# Reading a minibinder interface on a ComF family protein

The target is a ComF family protein from an unclassified Janthinobacterium, possibly just one domain of it: MATLCGRCLRHRPAYDATITAFDYAAPVDQLLLQLKFGARLALAPLFAQLLHAAIEQQSRWDAPQLLCPVPLGPARLAQRGYNQALEIARPLARLLDVHLQPRLALRVRETRAQSSVTPQERQANLAHAFAIAPQHVALLQGCHVGIVDDVMSSGHTVNALAAACKRAGAAKVSILVVARTPPRQR

The starting design is a minibinder of 66 residues: MIKLNKEQLDAFVEVLEKNSIKYYIEKLDDGIATISTPYNSKGRSIRLKLDPDSDGSISVEVIKLK

Predicted structure:
Amino acid sequence: MATLCGRCLRHRPAYDATITAFDYAAPVDQLLLQLKFGARLALAPLFAQLLHAAIEQQSRWDAPQLLCPVPLGPARLAQRGYNQALEIARPLARLLDVHLQPRLALRVRETRAQSSVTPQERQANLAHAFAIAPQHVALLQGCHVGIVDDVMSSGHTVNALAAACKRAGAAKVSILVVARTPPRQR
Amino acid sequence: MIKLNKEQLDAFVEVLEKNSIKYYIEKLDDGIATISTPYNSKGRSIRLKLDPDSDGSISVEVIKLK
């Protein structure tokens, strides 16, 4: 077997570990679409259970001291009415017996991000898409933080949040996602 | 282990049926059952052990992630 794990092949992002329960494919993709767009909030505890089972199957799991969801921007939250990552994180925190801080991070507007014309400019502007809520910065010092999301694709969003956590003093950041899109590449 | 009420389990089954996703139920002794989806092209499936509790809730355990 010549294949290394995907985590081992990525360049060094700000996050230190990733746990993914499934690839983003049937049936998980349809179930996640129903949570995200169909308002099937009853599915969130099931996703938490599936993610918890994936965590328990890790041979080397270092539990975070703190969980937070990837925050939804205010416009999207107003439109959707809930943050699906938070709805998964809530039962997951209970299963792991880990403190959940639902508002650890805020998705700040990219007002400092002009309309970027290149992918490099867009990625640089994404790097400042998140801020740690000032009242929680002390909580984060030296902390192992687990970032929860429903789907991860390129990892740019969770990397930006991980970097914000690290700049604020987090010692370690783990990514916990239900599904990941396979690397789309040419 | 997390407990799901009947509404939550019904929501899961309803999504599978609405999207024409096959699933299988195998009943075991003592009221325990398994529900599973077919393997996809990457050899993965959702497989859950359903263990009813006395309070009407269902304990759910993922039985395969490999």
């Amino acid at each position: 077997m010549a294949t290394l794990c995907g985590r081992c092949l990525r360049h060094r992002p700000a996050y230190d570990a990733t746990i993914t329960a499934f690839d983003y494919a049937a049936p998980v993709d349809q179930l996640l679409l129903q949570l995200k767009f169909g308002a099937r909030l009853a599915l969130a505890p099931l996703f938490a259970q599936l993610l918890h089972a994936a965590i328990e199957q890790q041979s080397r799991w270092d539990a975070p001291q703190l969980l937070c969801p990837v925050p939804l921007g205010p416009a999207r939250l107003a439109q959707r009415g809930y943050n699906q990552a938070l709805e998964i994180a809530r039962p997951l925190a209970r299963l792991l017996d880990v403190h959940l801080q639902p508002r650890l991070a805020l998705r700040v507007r990219e007002t400092r991000a002009q309309s970027s014309v290149t992918p490099q400019e867009r990625q640089a502007n994404l790097a400042h898409a998140f801020a740690i809520a000032p009242q929680h910065v002390a909580l984060l010092q030296g902390c192992h933080v687990g970032i929860v999301d429903d789907v991860m694709s390129s990892g740019h969003t969770v990397n930006a949040l991980a970097a914000a956590c690290k700049r604020a003093g987090a010692a370690k950041v783990s990514i916990l996602v239900v599904a990941r899109t396979p690397p789309r590449q040419r | 282990m997390i407990k799901l009420n009947k509404e939550q389990l019904d929501a899961f089954v309803e999504v599978l049926e609405k999207n024409s996703i096959k699933y299988y139920i195998e009943k075991l002794d003592d009221g325990i059952a398994t529900i599973s989806t077919p393997y996809n092209s990457k050899g993965r499936s959702i497989r859950l052990k359903l263990d009813p509790d006395s309070d009407g809730s269902i304990s759910v355990e993922v039985i395969k992630l490999k």

The site lies around the target's Ala21 to Leu50. Its helices contribute the nonpolar Pro27, Val28, Leu31, Ala42, Leu43, Leu46 and Leu50, along with Gln30, Gln34 and Gln49. Its loops supply Ala21, Phe22, Asp23 and Arg40, among others.

Every structure and binding effect described here is predicted by computation, and none comes from a laboratory measurement. Each candidate carries one or more substitutions and is compared with the parent, the best design up to that point. The first parent is the starting design, which the calculation cannot place on the target with confidence.

## The binder's first helix and third strand

The first candidate changes phenylalanine 12 to tyrosine in the first helix and leucine 48 to lysine in the third strand. Neither original residue has contacts that can be trusted. Predicted affinity is lower, and the placement remains uncertain. Both substitutions add polarity to nonpolar positions, which could cost packing, but there is no reliable interface to check that against.

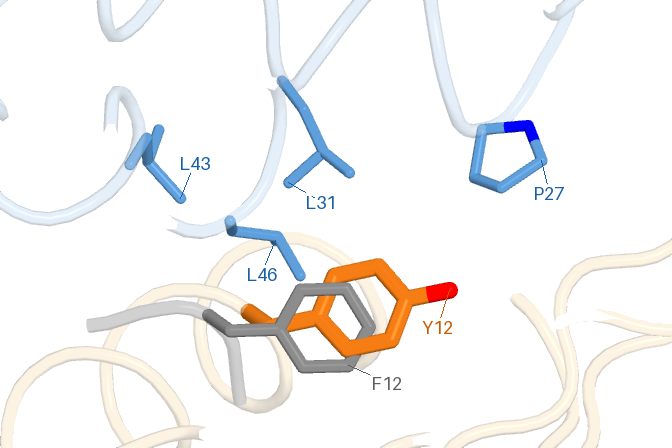
Phenylalanine 12 to tyrosine near target Pro27, Leu31, Leu43 and Leu46, with the old side chain in gray, the new one in orange and target residues in blue. Here and below, any dashes link polar atoms that lie close in one sampled model; the description keeps to bonds found in a majority of the models.

Next come glutamine 8 to tyrosine and valine 15 to phenylalanine in the helix, with asparagine 40 to methionine in a loop, all at positions without known partners. The calculation disfavors the combination. Extra hydrophobic bulk does not settle the binder into a definite position here.

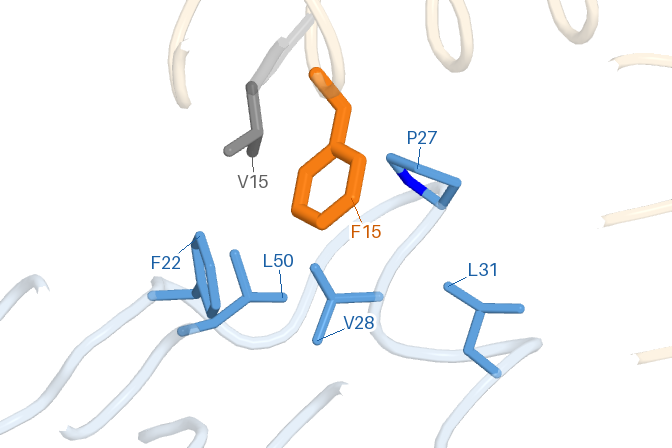
Valine 15 to phenylalanine near target Phe22, Pro27, Val28, Leu31 and Leu50, with the old binder laid onto the new pose.

Another candidate shrinks side chains whose contacts are likewise unknown: isoleucine 2 to valine, phenylalanine 12 to alanine and leucine 65 to serine. Predicted binding is reduced, again with no dependable pose. Removing a whole ring from the helix may matter, though the three effects cannot be separated.

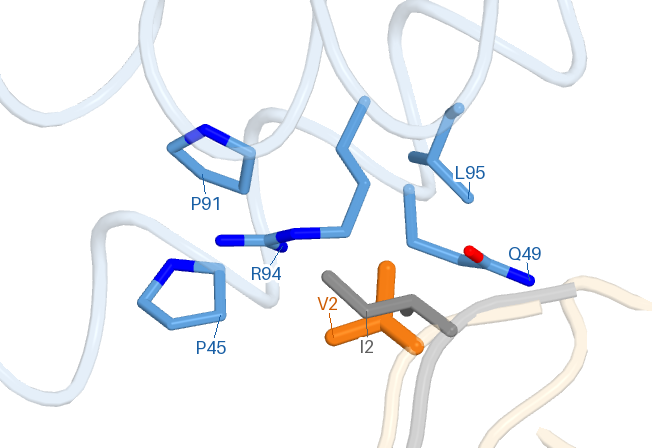
Isoleucine 2 to valine near target Pro45, Gln49, Pro91, Arg94 and Leu95.

Alanine 11 to glycine and valine 15 to threonine both fall in the helix, still without assigned partners. The pair is predicted to be damaging, and the docking stays unresolved. Glycine tends to destabilize helices and threonine swaps a methyl for a hydroxyl, so either could contribute.

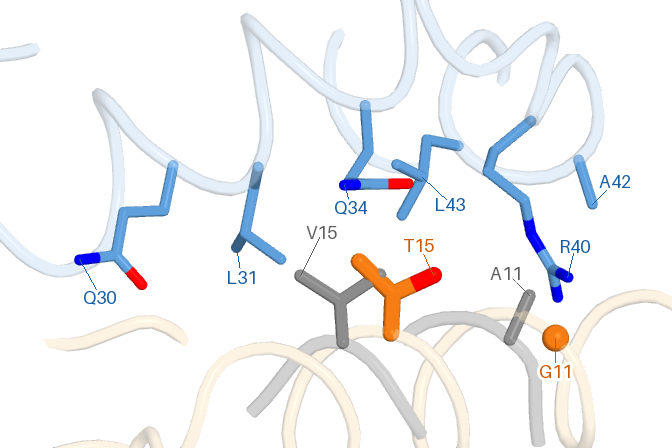
Valine 15 to threonine and alanine 11 to glycine near target Gln30, Leu31, Gln34, Arg40, Ala42 and Leu43.

Serine 45 to glycine removes a small side chain, with no established contacts, from the third strand. Predicted binding is essentially unchanged. The binder still has no clear position, and the starting design remains the parent.

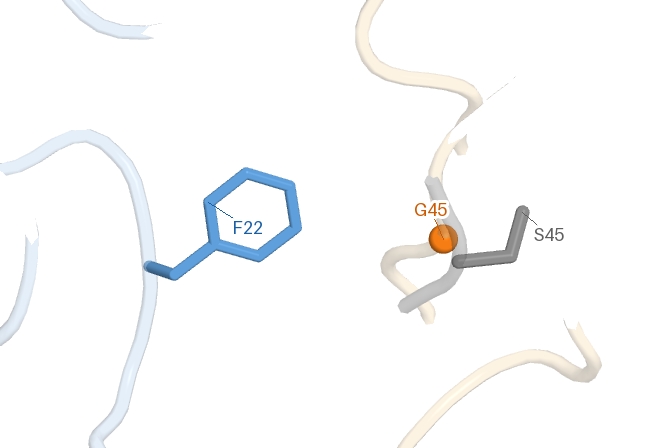
Serine 45 to glycine near target Phe22.

## The binder's loops and third strand

The next candidate combines lysine 42 to serine in a loop, arginine 44 to glutamine in the third strand and leucine 65 to serine near the C terminus. As before, the old residues have no reliable contacts. Predicted affinity is much higher, and this becomes the parent.

There is now a pose to interpret. The binder's Ser42 hydrogen-bonds to target Asp23, while its Gln44 hydrogen-bonds to the backbone of target Ala21 and Asp23 and packs against Phe22. Ser65 makes no lasting contact. Lysine and arginine might seem natural partners for an aspartate, but shorter, neutral side chains may let this segment approach closely enough to form well-aligned hydrogen bonds. The credit belongs to the set, since none of the three is tested alone.

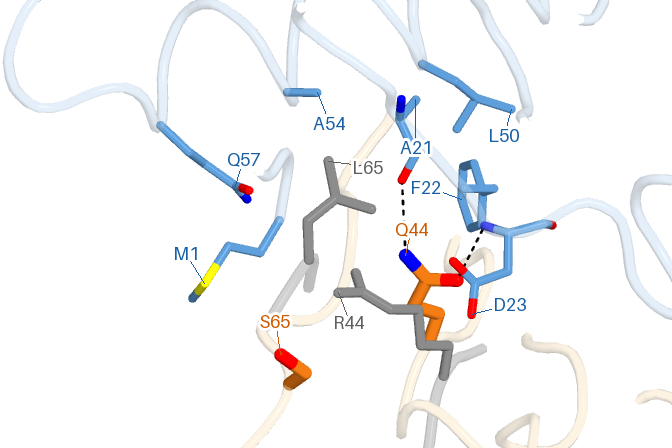
Arginine 44 to glutamine and leucine 65 to serine, with target residues including Ala21, Phe22, Asp23, Leu50 and Gln57.

Isoleucine 21 to methionine, asparagine 40 to valine and isoleucine 46 to tyrosine follow together. In the parent, Ile21 rests against target Pro27 and Gln30, Asn40 grazes Asp23, Ala25 and Ala26, and Ile46 sits against Phe22, Val28 and Leu50. Predicted binding is sharply reduced, and the pose becomes uncertain. A tyrosine may be too large or too polar for that hydrophobic patch, although the loop substitutions could share the blame.

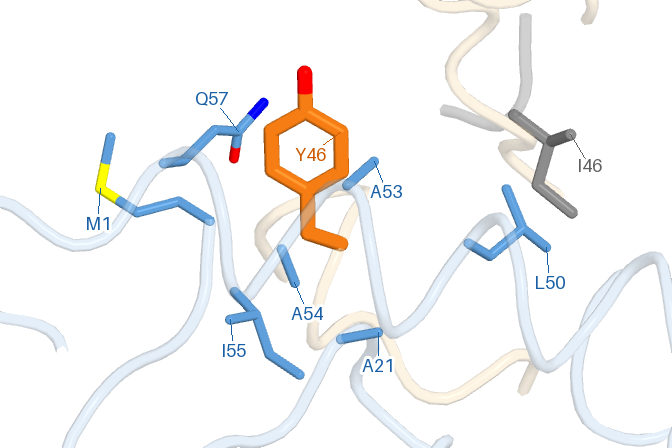
Isoleucine 46 to tyrosine near target Ala21, Leu50, Ala53, Ala54 and Ile55, with the variant laid onto the earlier design's pose.

Isoleucine 21 to histidine, on its own, replaces the loop residue lying against target Pro27 and Gln30. The calculation disfavors it. The histidine keeps Pro27 and reaches Ala26 but gives up Gln30. A flat, polar ring probably covers this surface less well than a branched hydrocarbon.

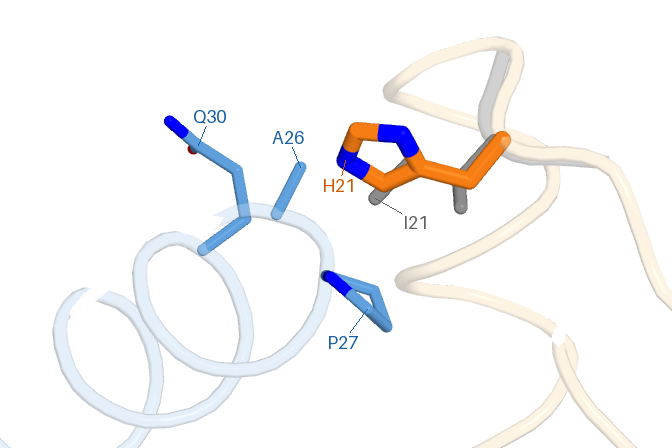
Isoleucine 21 to histidine near target Ala26, Pro27 and Gln30.

Isoleucine 46 to phenylalanine alters only the strand residue facing target Phe22, Val28 and Leu50. Predicted affinity is far lower, and the binder can no longer be placed reliably. Phenylalanine lacks tyrosine's hydroxyl, so the likelier problem for both is a rigid ring too bulky for the space.

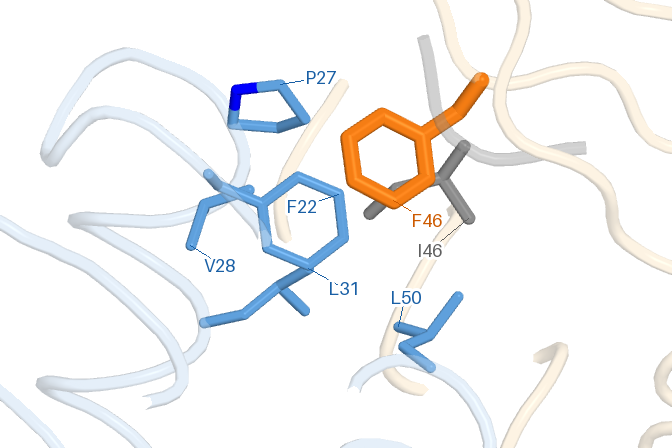
Isoleucine 46 to phenylalanine near target Phe22, Pro27, Val28, Leu31 and Leu50.

## The helix face and its neighbors

One candidate brings together leucine 4 to tyrosine, alanine 11 to lysine and glutamate 14 to lysine. The parent's Leu4 lies on target Pro45 and Leu46, Ala11 just brushes Arg40, Ala42 and Leu43, and Glu14 forms a salt bridge with Arg40. The set is predicted to be severely damaging, leaving no trustworthy pose. Removing the salt bridge and putting two positive charges beside the target's arginine is a plausible cause, though the tyrosine may also play a part.

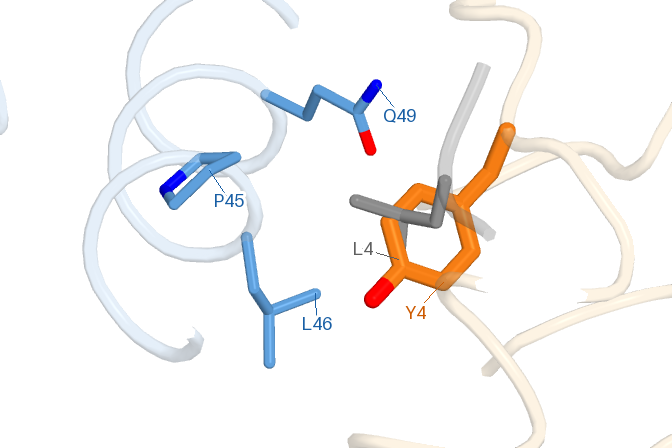
Leucine 4 to tyrosine near target Pro45, Leu46 and Gln49.

Alanine 11 to isoleucine is paired with isoleucine 46 to leucine. The alanine makes only glancing contact around target Arg40 and Leu43, while the isoleucine occupies the patch of Phe22, Val28 and Leu50. Predicted binding is improved, and both substitutions are carried forward.

Ile11 now packs against target Arg40 and Leu43, plausibly filling space that alanine leaves empty. The binder's Leu46 keeps Phe22 and Leu50 and trades Val28 for Pro27, changing shape without adding bulk. Elsewhere, the binder's Gln8 gains a hydrogen bond to the backbone of target Ala42, while its Gln44 loses the one to Ala21. Either substitution, or both, could account for the gain.

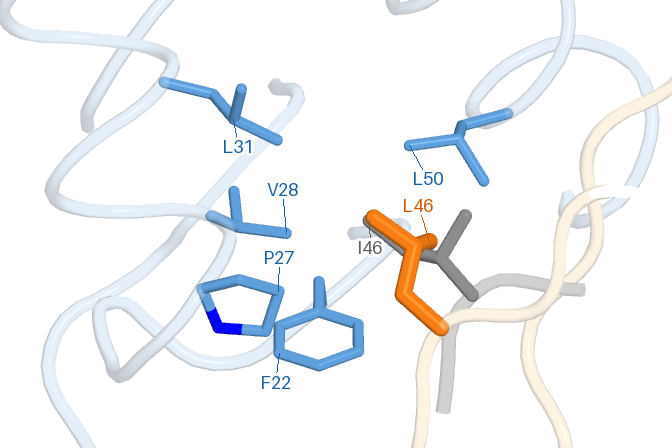
Isoleucine 46 to leucine near target Phe22, Pro27, Val28, Leu31 and Leu50.

Glutamate 7 to lysine, valine 15 to asparagine and valine 62 to glycine all affect interface residues. Glu7 touches target Ala42, Val15 nestles among Gln30, Leu31 and Gln34, and Val62, in the fourth strand, meets Phe22. The calculation strongly disfavors this candidate and finds no convincing placement. Losing both valines probably weakens the nonpolar packing, and glycine may loosen the strand as well.

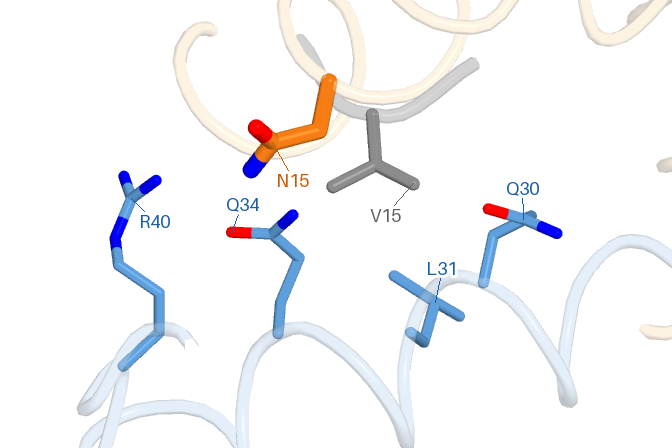
Valine 15 to asparagine near target Gln30, Leu31, Gln34 and Arg40, with the variant laid onto the earlier design's pose.

Leucine 4 to phenylalanine changes an N-terminal loop residue that now contacts target Pro45, Leu46 and Gln49. Predicted affinity is lower. The ring retains only Leu46, and gains elsewhere, including a backbone hydrogen bond from the binder's Ile58 to target Gln49, do not compensate. Leucine's shape may suit this spot better, in keeping with the earlier candidate carrying tyrosine here.

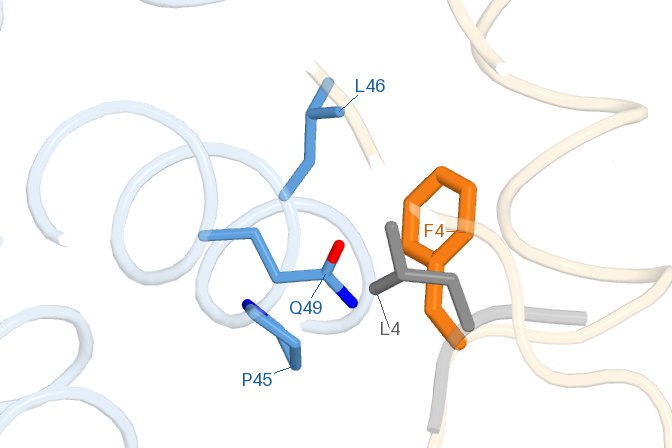
Leucine 4 to phenylalanine near target Pro45, Leu46 and Gln49.

Leucine 16 to tyrosine replaces a helix residue that only skims target Pro27. It is predicted to be advantageous and joins the parent. Tyr16 packs against the proline, and aromatic rings often sit well on proline rings, which probably explains the benefit. The N terminus also adjusts: the binder's Ile2 leaves target Pro91 and Leu95 for Gln49 and Leu50, and its Leu4 releases Pro45.

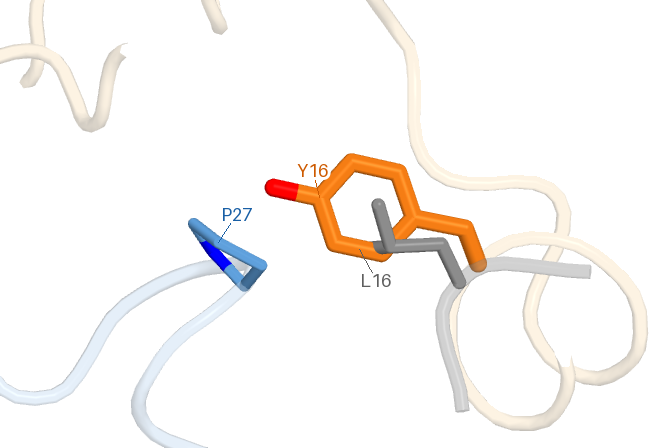
Leucine 16 to tyrosine near target Pro27.

Phenylalanine 12 to isoleucine comes with arginine 47 to lysine. Phe12 lies against target Leu31 and Leu46, whereas Arg47 has no consistent partner. Predicted binding is greatly reduced. Ile12 keeps Leu46 but exchanges Leu31 for Leu43, and Lys47 stays clear of the target. The binder's Ser42 also loses its backbone hydrogen bond to target Asp23. The smaller residue at 12 may let the binder shift, though the lysine cannot be ruled out.

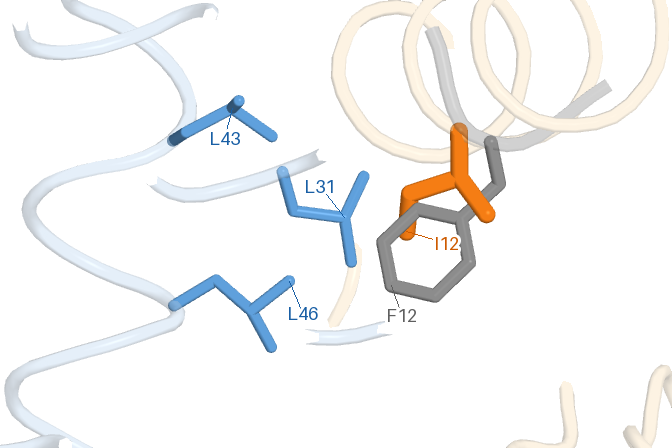
Phenylalanine 12 to isoleucine near target Leu31, Leu43 and Leu46.

Glutamate 17 to arginine is combined with isoleucine 21 to histidine. Glu17 makes no regular contact with the target, and Ile21 packs on Pro27. Predicted affinity is much lower. Neither new residue engages the target consistently, the binder's Val15 and Asn19 lose Gln34 and Gln30 respectively, and its Gln44 loses the hydrogen bond to the Asp23 backbone. Histidine again seems a poor partner for this surface, but what the charge reversal adds is unclear.

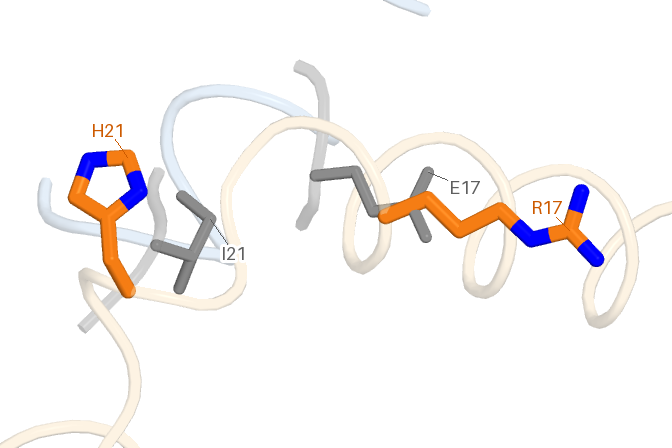
Isoleucine 21 to histidine and glutamate 17 to arginine, with the old binder laid onto the new pose and no target residue close enough to draw.

## The interface as a whole

The best design overall is the candidate that introduces Tyr16: MIKLNKEQLDIFVEVYEKNSIKYYIEKLDDGIATISTPYNSSGQSLRLKLDPDSDGSISVEVIKSK

It also carries Ile11, Ser42, Gln44, Leu46 and Ser65. Its predicted affinity is far higher than that of the starting design, and its modelled interface is confident.

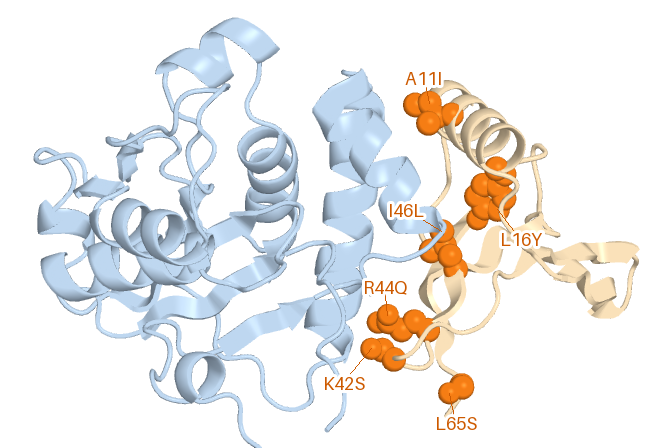
The final complex, with the target in pale blue, the binder in pale orange and side chains that differ from the start as orange spheres.

At the target's Ala21 to Asp23 loop, the predictions favor neutral hydrogen-bonding residues. The binder's Ser41 and Ser42 engage Asp23, and its Gln44 bonds to the backbone of Ala21 and Asp23. Next door, target Phe22 takes aliphatic partners at binder positions 46 and 62, while target Pro27 is covered by the binder's Tyr16, Ile21, Thr37 and Leu46.

Along the binder's helix, the predictions favor a nonpolar face: Ile11 against target Arg40 and Leu43, Phe12 against Leu31 and Leu46, and Val15 among Gln30, Leu31 and Gln34. The binder's Glu14 pairs with target Arg40, and its Gln8 bonds to the backbone of Ala42. Several of these preferences rest on combined substitutions and are correspondingly less certain.

The clearest things to avoid, by these predictions, are phenylalanine at binder positions 4 and 46 and histidine at 21. More tentatively, they argue against positive charge near target Arg40 and against smaller or more polar residues at binder positions 12, 15 and 62. Added bulk is favored at positions 11 and 16, where the original side chain hardly reaches the target, and disfavored at 4 and 46, where it already packs well.